# A minibinder for a MobA-like NTP transferase domain

The target is a MobA-like NTP transferase domain-containing protein from Mycobacteriales, possibly just one domain of it.

Target sequence: MRYRLDVVAPCVVDAVRFAGGWLVDRVMAGWDVTVLIGADEDVRPLAILGVETIALESVLESWEDRPHPQTVAVAADLFNTDERVRRGVLGALEQGHTEVTLWGDECPADLSVDPVRHELSAAARAFKAQALAAVNHPEARGVGHTEAFRCGTMISRSVPADLIPAS

The site is mostly helical, with hydrophobic side chains bordered by polar ones. An 89-residue minibinder faces it chiefly through helices 2 and 5.

Starting binder: SEEKKEKIKKLLEKLNDKEKETVIKMFKAFLSLFDPEVEEEYKSLDELIDLAFKYKEESSGEEAEDVEEYLEGLKDRLEQIEKKKEKKQ

Modelled complex:
Amino acid sequence: MRYRLDVVAPCVVDAVRFAGGWLVDRVMAGWDVTVLIGADEDVRPLAILGVETIALESVLESWEDRPHPQTVAVAADLFNTDERVRRGVLGALEQGHTEVTLWGDECPADLSVDPVRHELSAAARAFKAQALAAVNHPEARGVGHTEAFRCGTMISRSVPADLIPAS
Amino acid sequence: SEEKKEKIKKLLEKLNDKEKETVIKMFKAFLSLFDPEVEEEYKSLDELIDLAFKYKEESSGEEAEDVEEYLEGLKDRLEQIEKKKEKKQ
């Protein structure tokens, strides 16, 4: 069985800054990681991380045509403000056996979540630094050791067990 | 160093076609930070690795450290992929 992580991001910089290290570590753990992003984005920073990309617009009308993901990650702001993205995420939850993970400061509407964090591997930090450099982001020179998320209520069977309580 | 380069090349030989395609994309994107024309040309995995080590030798300070860190990260990633394949056997 191949585990799938689908990631919905508003832009490349957002995905790399807030989730880039976790994405690398999921790929290294054997997951198929796909980032759904705007077709006009320069995806080279995501290529540096070794993740696949698909144009978000091509998916928004056909979520059910994609293989069912075991984890969906999304920017909380996007989940709250884009109805088609919200429907896709909630549809995956309704089918069962899907974790929902969010990043960003906003509280997700109508979703019960707990704060969690991911501790980046050394490889993840190295790849994230270069992806940030590709978007000319000042954080490339000081990549942190953790990434913060909120995680919805789920069955605790994630492999690897890479999201731990934030406190 | 020549020893790390040989180790990386040995690990790359064990990748399947999809994994090799992914590493090619990763390295082309990374090396394009130094030379944009890298994205436009066909290069084998061996050539991309040789080029990365060349850039490391020709760079100094932070740039050389960045390339070294990236190459070390790649080695670690490849070793993890190898370990997972061994566990499946």

All structures and outcomes here come from computer prediction, with nothing measured at the bench. Each trial changes the template, meaning the best binder so far, and is compared with it.

## Along binder helices 2 and 5

Trial 1. Binder Ala29 touches target Ala47 and Ile48, Phe30 meets target Gln130, and Leu33 meets target Ala134. What follows from valine, methionine and phenylalanine in their respective places?

Prediction: The calculation strongly disfavors the set and cannot place the binder reliably. Crowding is possible, but no single change can be blamed.

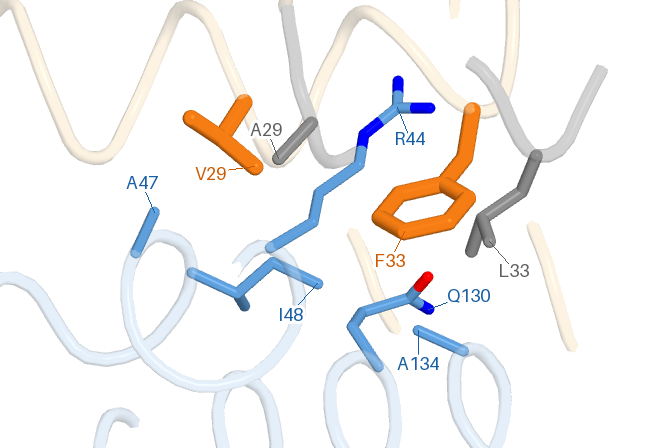
Valine in place of Ala29 and phenylalanine in place of Leu33 near target Arg44, Ile48 and Ala134, with old side chains gray, new ones orange and target residues blue. The close-ups each come from a single predicted structure, whose polar contacts are dashed; the description keeps to bonds found in a majority of the models.

Trial 2. Binder Lys18 pairs with target Asp32 near Arg2, and Tyr70 lies against target Ile48, Phe127 and Gln130. What about glutamate in place of Lys18, phenylalanine in place of Ala29 and histidine in place of Tyr70?

Prediction: A much weaker binder is expected, with an uncertain position. Glutamate might repel target Asp32, though either ring change could also matter.

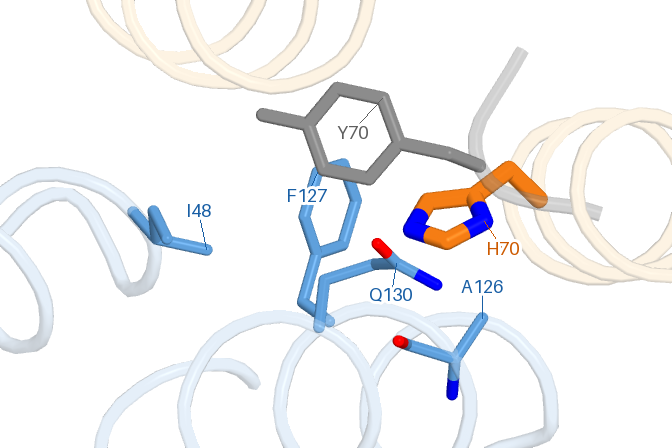
Histidine in place of Tyr70, with target Ile48, Phe127 and Gln130.

Trial 3. Binder Glu39 grazes target Arg44, and Leu74 grazes target Phe127. How do asparagine in place of Glu39, phenylalanine in place of Tyr70 and lysine in place of Leu74 fare?

Prediction: Together they are predicted to be very harmful, leaving no dependable arrangement to inspect. Losing tyrosine's hydroxyl or putting charge beside a hydrophobic patch could contribute.

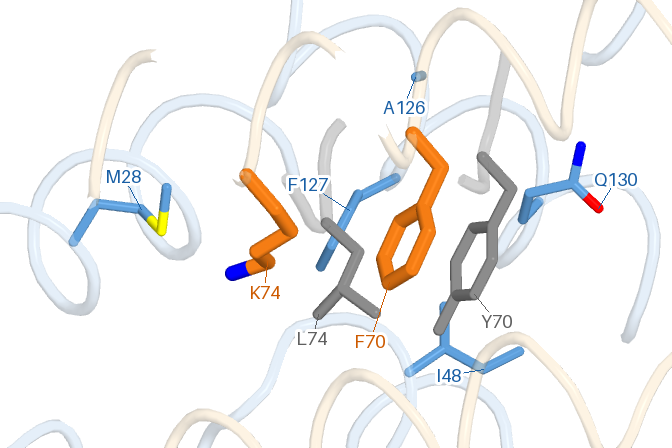
Phenylalanine in place of Tyr70 and lysine in place of Leu74, with target Ile48 and Phe127.

Trial 4. Binder Glu69 touches target Ala126, while Gly73 skims target Ala123 and Phe127. What happens with leucine and histidine in their respective places, plus phenylalanine in place of Lys18, the partner of target Asp32?

Prediction: This variant is heavily disfavored by the calculation, and its placement is unresolved. Phenylalanine cannot form a salt bridge, and histidine may not fit where glycine does.

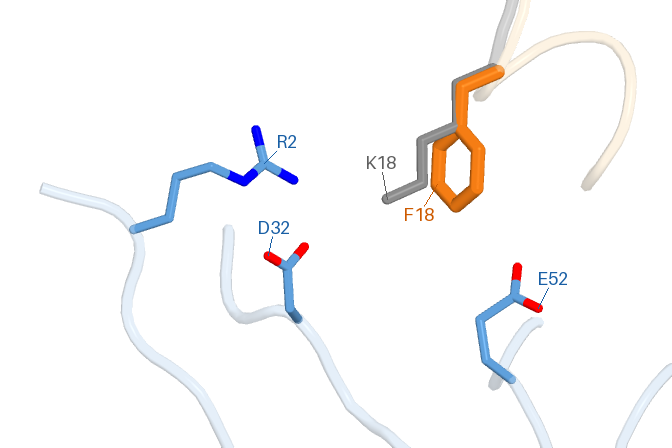
Phenylalanine in place of Lys18, overlaid on the template's pose, with target Arg2, Asp32 and Glu52.

## From the target's Met28 across to Gln130

Trial 5. Binder Lys84 touches target Ala29 and hydrogen-bonds to its backbone. What does arginine in place of Lys84 do?

Prediction: It is predicted to be helpful, and Arg84 enters the template. It bonds to the backbone of target Met28 and touches Gly30. Its longer reach and broad hydrogen-bonding tip probably suit this edge.

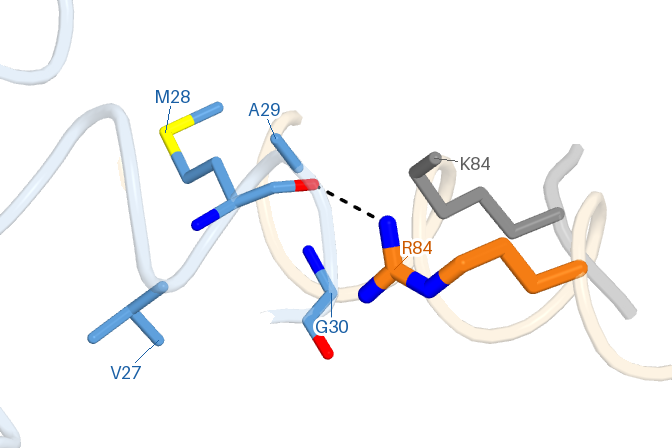
Arginine in place of Lys84, with target Met28, Ala29 and Gly30.

Trial 6. Binder Met26 rests against target Gly50 and Phe127. How does glutamine in place of Met26 compare?

Prediction: Expect a far weaker binder. Gln26 bonds to target Ile48's backbone and touches Leu49 and Gly50, but leaves Phe127. Binder Tyr70 loses its contact and backbone hydrogen bond with Ile48. A new polar bond apparently cannot replace the hydrophobic fit.

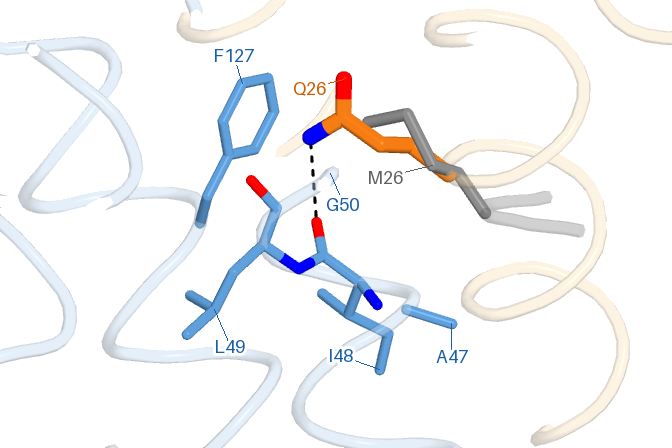
Glutamine in place of Met26, with target Ile48, Gly50 and Phe127.

Trial 7. Binder Asp66 touches target Gln130 and forms a salt bridge with target Arg141. What is the effect of asparagine in place of Asp66?

Prediction: The calculation disfavors it. Asn66 loses the bridge and only brushes Gln130. Since the shapes are similar, the missing charge is the likely cause.

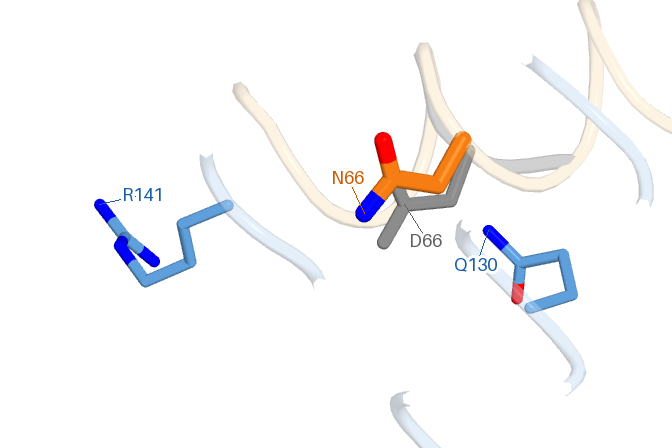
Asparagine in place of Asp66, with target Gln130 and Arg141.

Trial 8. Binder Arg77 touches target Val27, Met28 and Gly50 and bonds to the Leu49 and Gly50 backbone. Binder Ala29 now meets target Arg44 and Ile48, and Leu33 meets Ala134. What about leucine in place of Arg77, with glutamine in place of both Ala29 and Leu33?

Prediction: Considerable harm is predicted. Leu77 reaches target Met28 and Phe127 without the backbone bonds, Gln29 touches Ala47 and Ile48, and Gln33 makes only glancing contact. Binder Tyr70 loses Ile48. The cost may be shared.

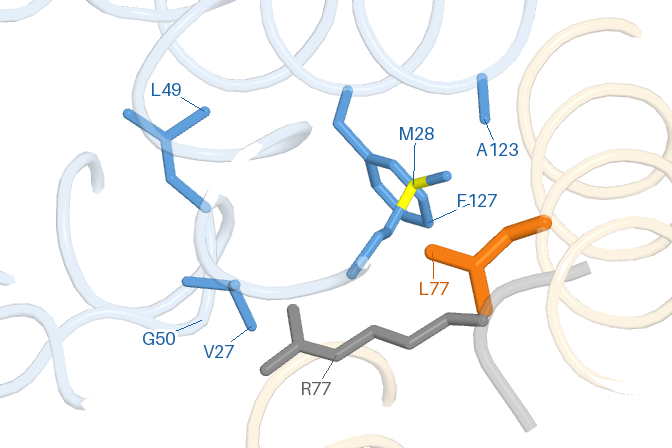
Leucine in place of Arg77, with target Val27, Met28, Gly50 and Phe127.

Trial 9. Binder Lys25 and Glu69 lightly touch target Ala47 and Ala126, respectively, and Arg77 retains its backbone bonds. What follows from methionine in place of Lys25, glutamine in place of Glu69 and phenylalanine in place of Arg77?

Prediction: The calculation favors this combination, and all three join the template. Met25 covers target Ala47, Gly50 and Val51. Gln69 touches Ala126 and bonds to Gln130. Phe77 nestles among Val24, Val27, Met28, Ala123 and Phe127. Better hydrophobic burial plausibly outweighs arginine's lost bonds, though the credit cannot be divided here.

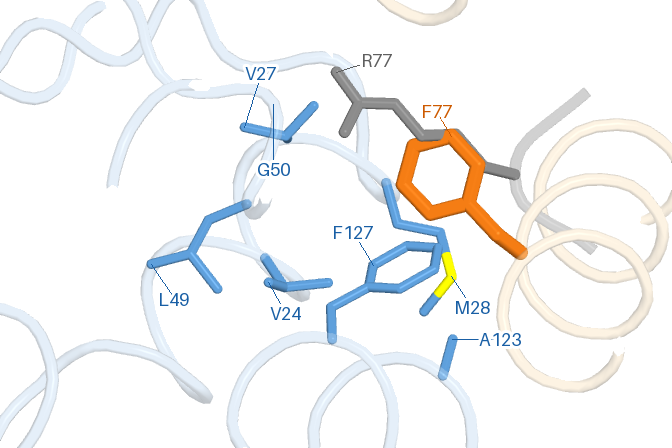
Phenylalanine in place of Arg77, with target Val24, Val27, Met28, Ala123 and Phe127.

## Around the target's Phe127 and Ala123

Trial 10. Binder Tyr70 bonds to target Ile48's backbone and touches Ile48, Phe127 and Gln130. How does leucine in place of Tyr70 fare?

Prediction: A weaker binder is expected. Leu70 keeps Phe127 and Gln130 but loses Ile48, and binder Asp76 loses target Ala123. Tyrosine's length and hydroxyl seem to help it span the site.

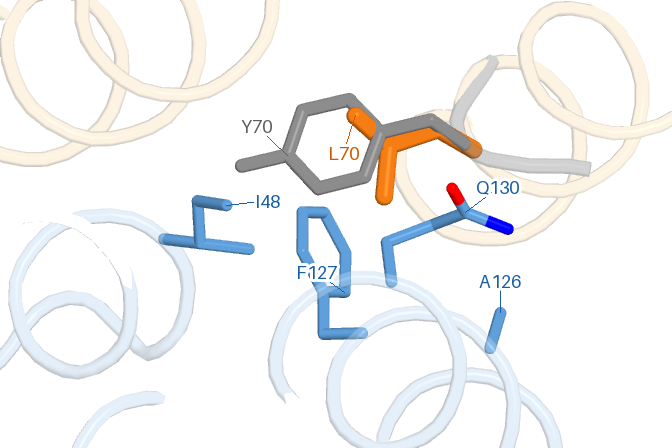
Leucine in place of Tyr70, with target Ile48, Phe127 and Gln130.

Trial 11. Binder Leu33 touches target Ala134, Gln69 bonds to target Gln130, and Phe77 occupies the patch around target Val24. What happens with asparagine, lysine and tyrosine in their respective places?

Prediction: The set is predicted to be harmful. Asn33 bonds to target Arg44, but Lys69 approaches the like-charged Arg141, and Tyr77 loses Val24 and Ala123. Repulsion and poorer hydrophobic fit may both contribute.

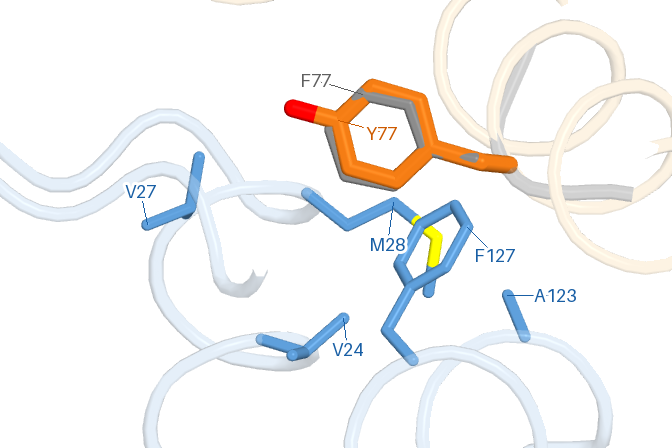
Tyrosine in place of Phe77, with target Val24, Met28, Ala123 and Phe127.

Trial 12. Binder Met25 covers target Ala47, Gly50 and Val51, Gln69 meets target Ala126 and Gln130, and Gly73 skims the neighboring target surface. What about leucine in place of both Met25 and Gly73, with threonine in place of Gln69?

Prediction: These are strongly disfavored by the calculation. Leu25 keeps only Ala47, and Thr69 scarcely reaches Gln130. Leu73 touches target Ala126 and Phe127, while binder Phe30 and Asp66 lose Gln130. Its bulk may wedge the helices apart.

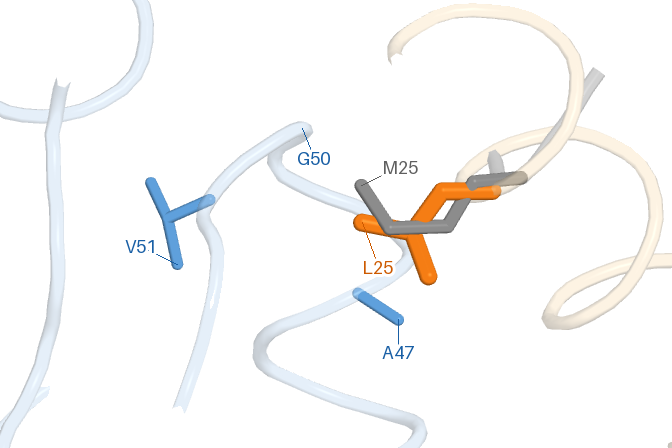
Leucine in place of Met25, with target Ala47, Gly50 and Val51.

Trial 13. Binder Asp76 touches target Ala123 and bonds to its backbone. What does threonine in place of Asp76 do?

Prediction: It is predicted to be very harmful. Thr76 keeps the contact without the bond, and binder Tyr70 loses target Ile48. Aspartate probably anchors the pose by accepting a hydrogen bond from an exposed backbone NH.

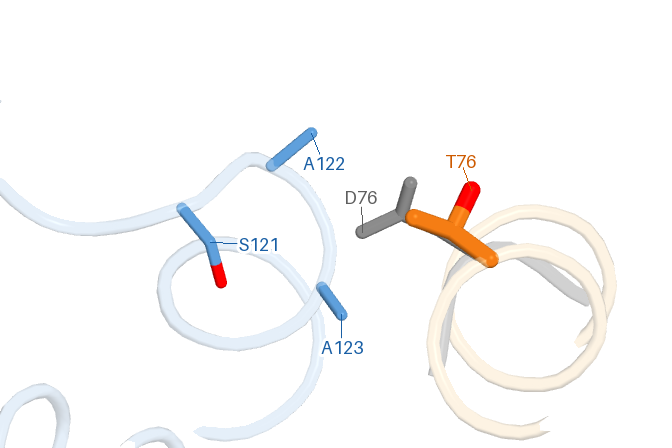
Threonine in place of Asp76, with target Ser121, Ala122 and Ala123.

## Binder helix 2 beside the target's Ala47 and Ile48

Trial 14. Binder Met25 spans target Ala47, Gly50 and Val51. How does leucine in place of Met25 fare alone?

Prediction: Weaker binding is expected. Leu25 just grazes Ala47, and binder Tyr70 loses target Ile48. Methionine's unbranched reach seems to fit better. The drop is smaller than in trial 12, suggesting that the other changes there add harm.

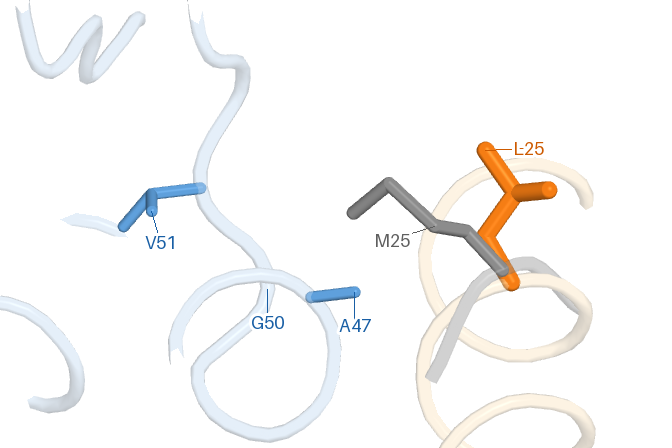
Leucine in place of Met25, with target Ala47, Gly50 and Val51.

Trial 15. Binder Phe30 lies against target Gln130. What about methionine in place of Phe30 alone?

Prediction: The calculation disfavors it sharply. Met30 leaves Gln130 and only brushes target Ile48, while binder Asp66 loses its bond to Gln130. The rigid ring may brace this region, and its loss could help explain trial 1.

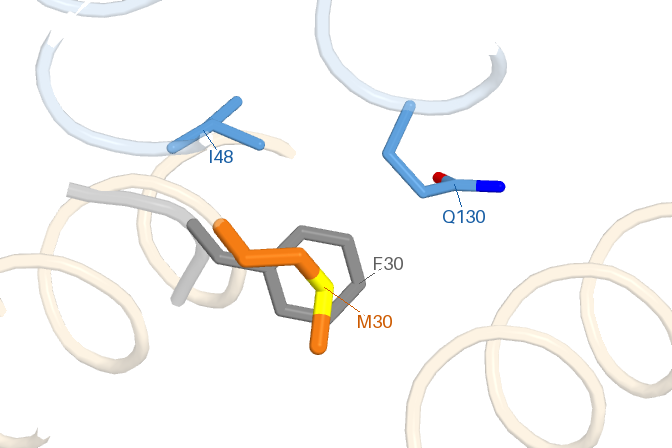
Methionine in place of Phe30, with target Ile48 and Gln130.

## The whole interface

The best design comes from trial 9, carrying Met25, Gln69, Phe77 and Arg84. Its interface is confidently modelled, and it is expected to be a much stronger binder than the starting design.

Final binder: SEEKKEKIKKLLEKLNDKEKETVIMMFKAFLSLFDPEVEEEYKSLDELIDLAFKYKEESSGEEAEDVEQYLEGLKDFLEQIEKRKEKKQ

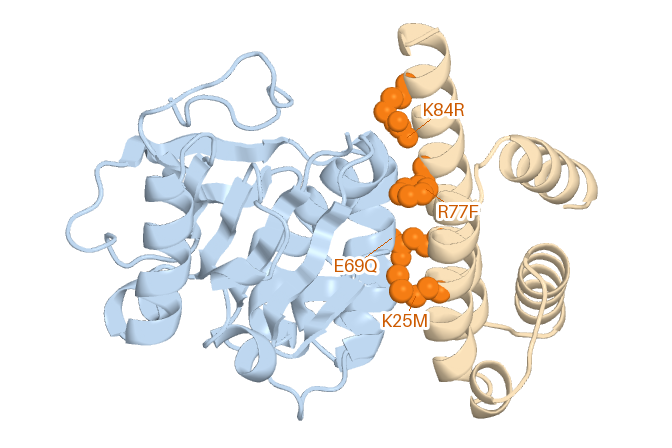
The final complex, with target pale blue, binder pale orange and side chains that differ from the start as orange spheres.

The predictions favor hydrophobic coverage from binder Met25 over target Ala47 and Val51, Met26 against target Phe127, and a ring at binder position 30 beside target Gln130. Phe77, tested only alongside other changes, suits the patch around target Val24 and Met28.

They also favor polar anchors: binder Tyr70, Asp76 and Arg84 bond to the target backbone at Ile48, Ala123 and Met28, respectively, while binder Asp66 and Gln69 engage target Gln130.

On the binder, they argue against leucine at 25 or 70, glutamine at 26, methionine at 30, asparagine at 66 and threonine at 76. More tentatively, from combined changes, they suggest keeping Lys18 and Leu33, keeping positions 29 and 73 small, and avoiding positive charge at 69.